The target was a VRR-NUC domain-containing protein from environmental samples, and the sequence used may represent a single domain of it. The binding site spanned helices, strands and loops, and offered a mixture of acidic, polar and aromatic side chains along with exposed backbone.

Target sequence: MDSHSEYELQVAVCKYLKYKYPNILFRSDLGGIRLTKGLAIKAKRIQHSKGFPDLFIYSQSKDKRYNGLAIELKAKDIFKKDGTLKKSEHLEHQQRVIDYLNVNNYYASFAVGFDEARTIIDNYL

Starting design, a minibinder of 78 residues: MDPVERLLDEFGRDPRVNPAALGRSIRAVKAARKRGDLEEIRLAMARLFNLLQIDAETFEQRWREIKRAVRREQRRRQ

The two are predicted to dock like this:
Amino acid sequence: MDSHSEYELQVAVCKYLKYKYPNILFRSDLGGIRLTKGLAIKAKRIQHSKGFPDLFIYSQSKDKRYNGLAIELKAKDIFKKDGTLKKSEHLEHQQRVIDYLNVNNYYASFAVGFDEARTIIDNYL
Amino acid sequence: MDPVERLLDEFGRDPRVNPAALGRSIRAVKAARKRGDLEEIRLAMARLFNLLQIDAETFEQRWREIKRAVRREQRRRQ
Repeated sequence: MDSHSEYELQVAVCKYLKYKYPNILFRSDLGGIRLTKGLAIKAKRIQHSKGFPDLFIYSQSKDKRYNGLAIELKAKDIFKKDGTLKKSEHLEHQQRVIDYLNVNNYYASFAVGFDEARTIIDNYL
Repeated sequence: MDPVERLLDEFGRDPRVNPAALGRSIRAVKAARKRGDLEEIRLAMARLFNLLQIDAETFEQRWREIKRAVRREQRRRQ
């Protein structure tokens, strides 16, 4: 599974948000879109770091416990059979960002595929 | 029954949560428990409780219970 498949997932989730939650503000990262080398260099200069979740929803949760929802979309499985992350520095960094967000009153999670992302969004909003 | 297993039975199904995601998180806690690293267990539990949207106060209470039980078992093995 490649970045094209993650882009298609990102499109599907954004379409879902626009359709079901038309009044909810969100921002989606351009990570699934190929940039020229020059544009990629410029984009990197205005970003904190890599590893931020692809999708951010600017809304409090129903119970007001969380001040925003962040989802790292994955088109393919990233977990070992025992439920732990596959060994990858990239995935481990993303998990650290997710953990950081959760302790700072943002709901953050990986989502493997559309149904996981949908369930997170519907339960949050 | 192991206190971790008892806790996991308590949180078995939640209709608000994707079954695959819940299952992965439960398995991750079990795997961390088997390895016996307290920090790994804490992180896995924190991620499970976050998935279930359980409040931080309840998490800390349940974590203290688990930490005590695991430390007691580790002392007994020495």

Every structure and outcome described here was predicted, and none came from measurement. A script chose the substitutions and applied them to the incumbent, the best design so far.

At the start, binder loop residues R16 and N18 lay against the target helix bearing E116, T119 and N123. The binder's second helix met the target loop from F79 to G83 and also reached E116. Its third helix and the following loop contacted target Q95, D99, N102, Y107, R65 and Y66.

## Design 1

Three substitutions came together: R to H at position 16, A to N at position 28 and L to H at position 51. R16 had rested on target N123, A28 had lain against G83 with a backbone hydrogen bond to D82, and the backbone of L51 had bonded to Y107. Predicted affinity decreased sharply, and the binder could no longer be placed reliably. Asparagine may have crowded the close approach at position 28, but its effect was not isolated.

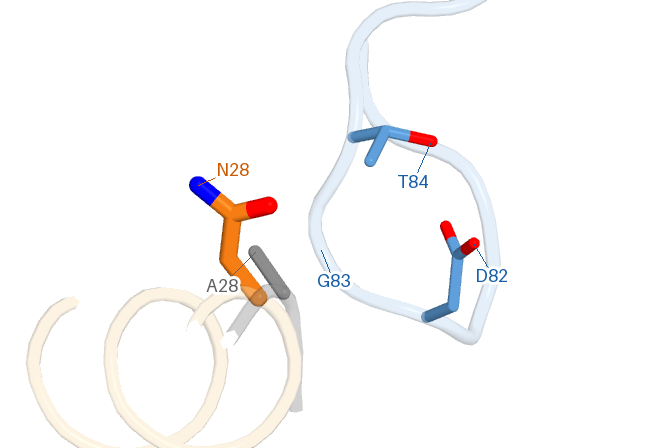
A to N at position 28 near target D82, G83 and T84, with the old side chain gray, the new one orange and target residues blue. These views use one predicted model apiece and draw its polar contacts as dashes; the text goes by what most predictions agree on, which may be fewer bonds.

## Design 2

This design combined V to E at position 17, R to M at position 24 and Q to W at position 53. V17 had grazed target T119, while R24 had lain against F79 and formed a salt bridge with E116. Q53 had contacted Y66 and Y107 and bonded through its backbone to R65. The design ranked far lower, with no dependable binding geometry. Loss of the salt bridge was one plausible contributor.

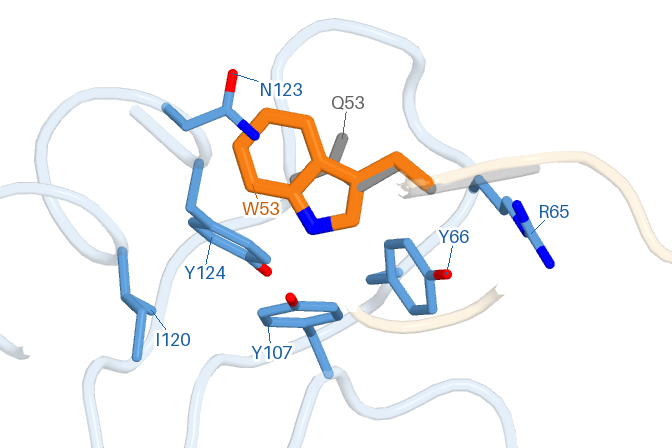
Q to W at position 53, laid onto the incumbent's pose near target R65, Y66 and Y107.

## Design 3

The substitution N to P at position 18 altered a loop residue that had touched target E116 and T119. It was expected to enhance affinity, and this design became the incumbent. Proline kept both contacts and added target I120. Binder R16 also gained a backbone hydrogen bond to N123, although binder A28 lost contact with G83. Proline's compact ring restricts the backbone, so it may have steadied the loop while presenting a nonpolar surface to I120.

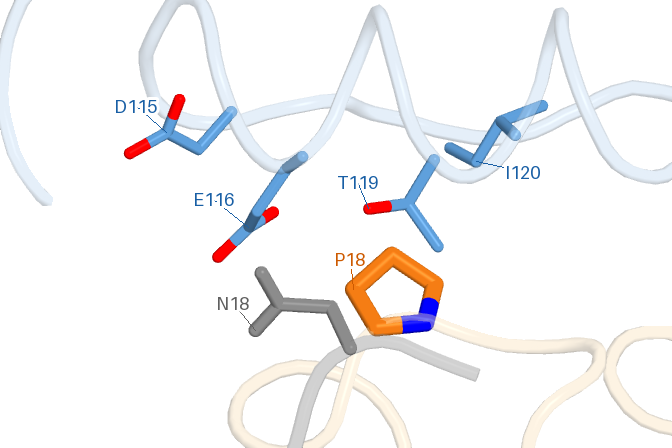
N to P at position 18, beside target E116, T119 and I120.

## Design 4

Here the substitutions were P to A at position 15, R to A at position 24 and I to F at position 54. P15 had no persistent target contact, R24 had engaged F79 and E116, and I54 by now only brushed R65 and Y66. The combination was computed to be highly unfavorable and gave no convincing complex. Alanine could supply neither arginine's charge nor its reach, though the two loop changes may also have mattered.

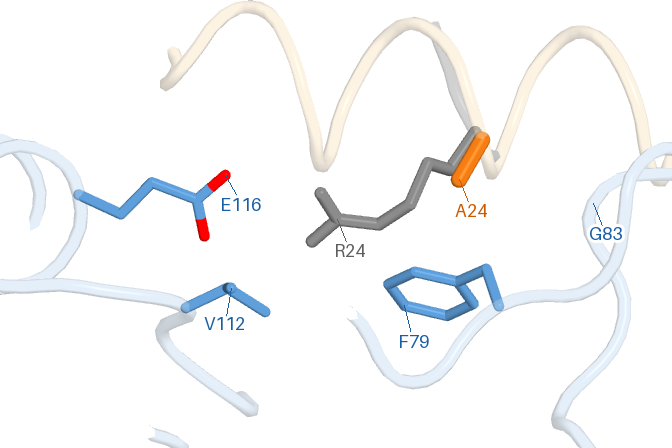
R to A at position 24, with target F79, V112 and E116.

## Design 5

The substitution P to M at position 18 replaced the proline lying against target E116, T119 and I120. Predicted affinity decreased, so proline stayed. Methionine touched D115, E116 and T119 but missed I120, while binder A28 regained G83. A nonpolar side chain alone was apparently insufficient, which suggested that proline's shape or rigidity mattered.

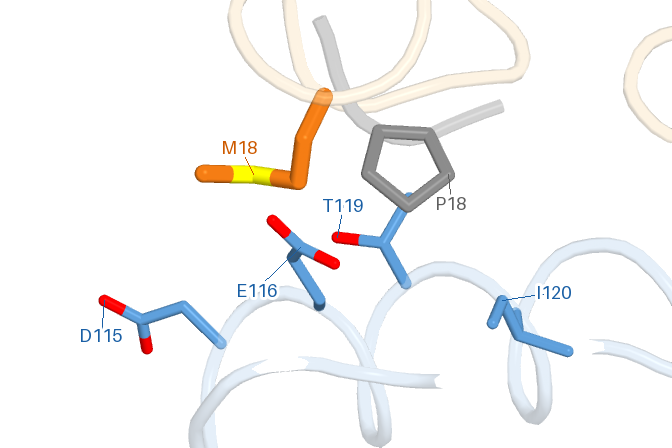
P to M at position 18, near target D115, E116, T119 and I120.

## Design 6

In the same loop, R to Q at position 16 changed a residue that had rested on target N123 and hydrogen-bonded to it through the backbone. The result was expected to be a weaker binder. Glutamine kept both interactions, so the contacts did not explain the decline.

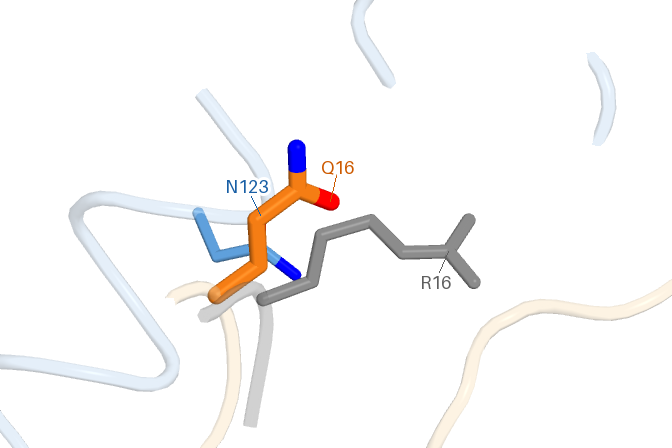
R to Q at position 16, beside target N123.

## Design 7

This design carried P to S at position 15, R to F at position 47 and N to L at position 50. P15 had lacked a steady partner. On the third helix, R47 had contacted target Q95 and paired with D99, and N50 had touched N102. It ranked far below the incumbent, and its placement was uncertain. Two hydrophobic side chains probably suited this polar surface poorly, although their effects could not be separated.

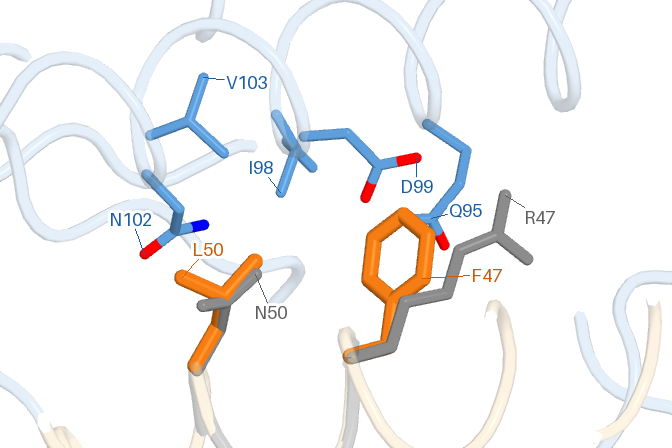
R to F at position 47 and N to L at position 50, laid onto the incumbent's pose near target Q95, D99 and N102.

## Design 8

The substitution I to T at position 54 affected a loop residue in only glancing contact with target R65 and Y66. It was computed to be unfavorable. Threonine brushed the same two residues, leaving no evident cause in the contacts.

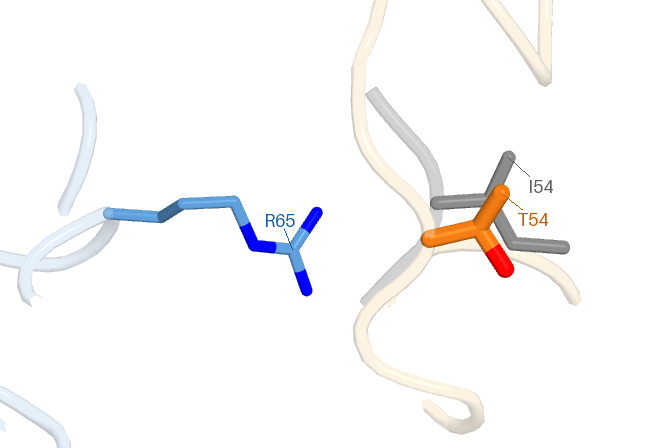
I to T at position 54, next to target R65.

## Design 9

With R to K at position 47, another positive residue replaced the one that had touched target Q95 and formed a salt bridge with D99. This was expected to reduce affinity greatly, and no reliable complex emerged. Charge alone seemed inadequate. Arginine reaches farther than lysine, and its flat guanidinium group can donate paired hydrogen bonds to a carboxylate such as that of D99.

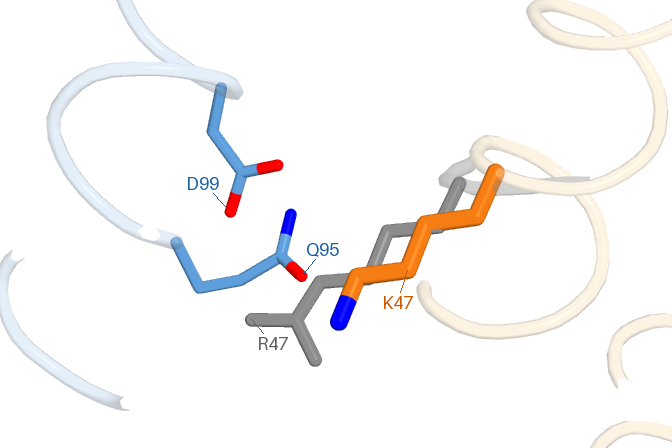
R to K at position 47, with target Q95 and D99.

## Design 10

The substitutions were A to S at position 44, A to K at position 46 and Q to G at position 53. Neither alanine, both on the third helix, had a steady target contact. Q53 had lain against target Y66 and Y107, with a backbone hydrogen bond to R65. Predicted affinity increased, and all three substitutions passed into the new incumbent.

G53 kept the backbone bond but gave up both tyrosine contacts, while S44 and K46 made no lasting contact. Glycine may have allowed a more relaxed loop conformation, or the polar replacements may have suited the helix surface. No new contact explained the gain, and no single substitution could be credited.

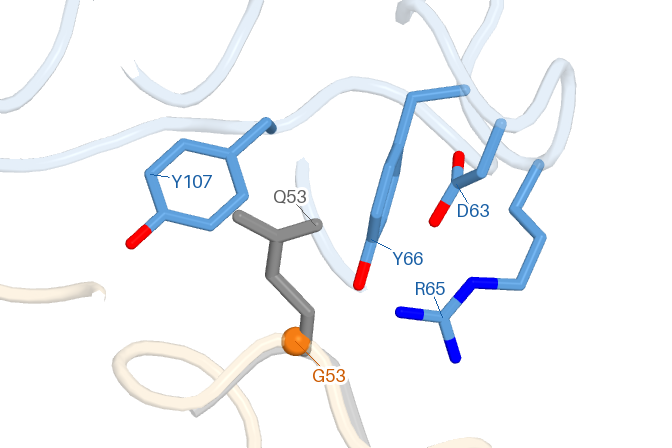
Q to G at position 53, near target R65, Y66 and Y107.

## Design 11

The single substitution R to M at position 24 replaced the partner of target F79 and E116. The design was expected to be a much weaker binder and could not be positioned with confidence. Methionine can lie against an aromatic ring but cannot form a salt bridge, which pointed to the pairing with E116 as important.

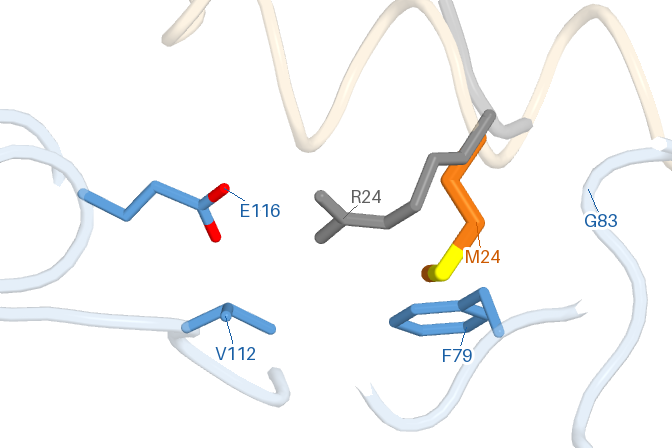
R to M at position 24, laid onto the incumbent's pose beside target F79 and E116.

## Design 12

This design joined P to R at position 18, R to Q at position 24 and A to G at position 28. P18 had touched target E116, T119 and I120, and R24 had engaged F79 and E116. A28 had bonded to the backbone of D82 and, in this incumbent, touched G83 again. The set was computed to be strongly unfavorable, leaving the binding geometry unresolved. A looser loop, a missing salt bridge and a helix destabilized by glycine were all possible causes.

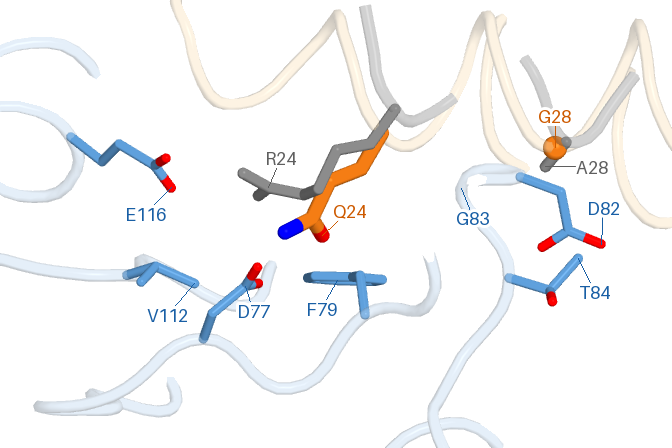
R to Q at position 24 and A to G at position 28, laid onto the incumbent's pose near target F79, D82, G83 and E116.

## Design 13

The substitution N for isoleucine, I to N at position 54, again changed the residue that skimmed target R65 and Y66. Predicted affinity was essentially unchanged, and the incumbent kept I54. Asparagine made the same faint contacts. Its acceptance suggested that polarity alone had not caused the decline with threonine.

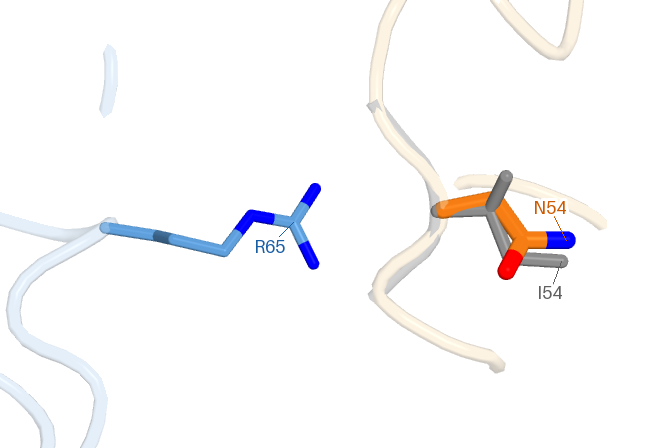
I to N at position 54, next to target R65.

## Design 14

Next, R to N at position 47 replaced the arginine that had met target Q95 and D99. Predicted affinity decreased steeply, with no trustworthy arrangement of the two chains. Asparagine is polar but short and neutral, so the result agreed with a need for arginine's reach and charged head group together.

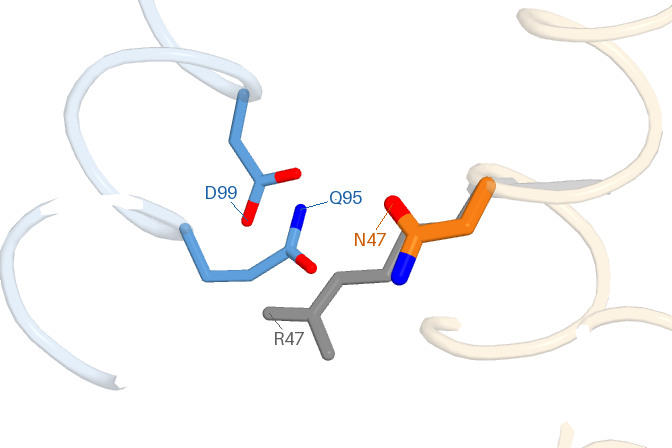
R to N at position 47, laid onto the incumbent's pose beside target Q95 and D99.

## Design 15

Three substitutions fell on the second helix: R to L at position 24, A to S at position 28 and A to G at position 31. R24 had contacted target F79 and E116, A28 had met D82 and G83, and A31 had rested on D82. The design ranked much lower and had no well-defined placement. Losing the salt bridge probably contributed, while the effects of the two alanine replacements remained unknown.

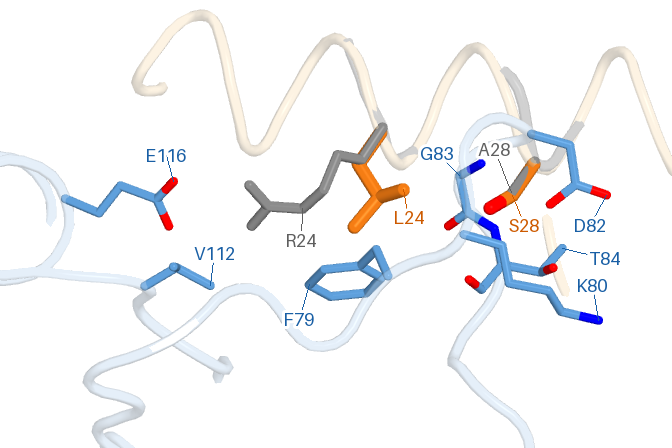
R to L at position 24 and A to S at position 28, laid onto the incumbent's pose near target F79, D82, G83 and E116.

## Design 16

On the third helix, L to N at position 43 altered a residue that had only grazed target D99. The substitution was expected to reduce affinity. N43 made no steady target contact, and binder R16 lost its packing against target N123. Asparagine favors helices less than leucine does, so a small shift in the binder's structure may have linked these changes.

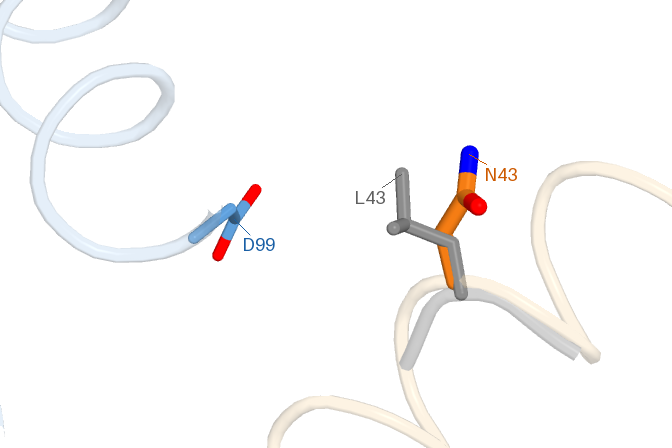
L to N at position 43, near target D99.

## Design 17

The substitution R to L at position 24 was made alone, replacing the side chain that had lain on target F79 and paired with E116. It was computed to be very unfavorable, and no credible bound arrangement remained. As with methionine, hydrophobic bulk apparently could not stand in for the long, charged arginine.

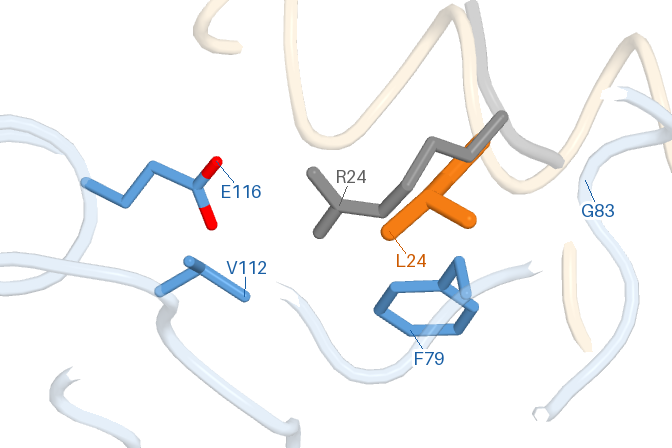
R to L at position 24, laid onto the incumbent's pose beside target F79, V112 and E116.

## The final design and its interface

Design 10 was the best overall and ranked far higher than the start, although its predicted interface was only moderately confident. It carried N to P at position 18, A to S at position 44, A to K at position 46 and Q to G at position 53.

Final sequence: MDPVERLLDEFGRDPRVPPAALGRSIRAVKAARKRGDLEEIRLSMKRLFNLLGIDAETFEQRWREIKRAVRREQRRRQ

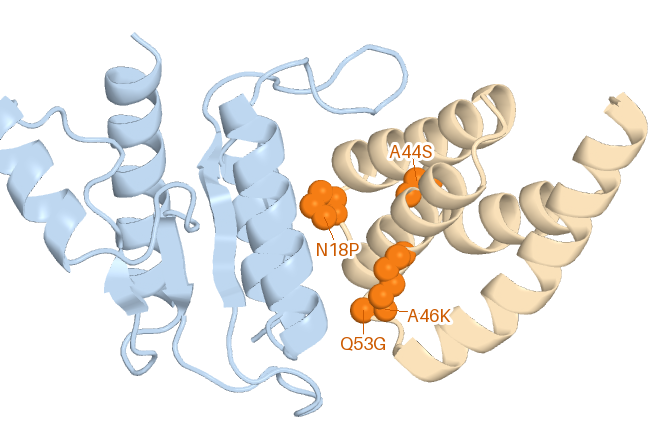
The final complex, with the target pale blue, the binder pale orange and side chains that differ from the start shown as orange spheres.

Above all, the predictions favored two binder arginines facing acidic target residues: R24 against E116 and F79, and R47 against D99 and Q95. They also favored a compact, rigid proline at position 18, reaching target I120, and arginine over glutamine at position 16. Around target K81 to G83, the best design retained small alanines at positions 28 and 31, a hydrogen bond from R27 to the K81 backbone and a salt bridge from R35 to D82. Elsewhere, binder N50 touched target N102, and the backbones of L51 and G53 bonded to Y107 and R65, respectively. None of the positions in these last two groups was varied alone, so their side-chain preferences remained tentative.

The predictions argued most strongly against replacing R24 or R47, whether with hydrophobic residues, shorter polar ones or, at position 47, even lysine. They also disfavored methionine at position 18, asparagine at position 43 and threonine at position 54, the last two showing that a residue in faint contact with the target was not necessarily free to change.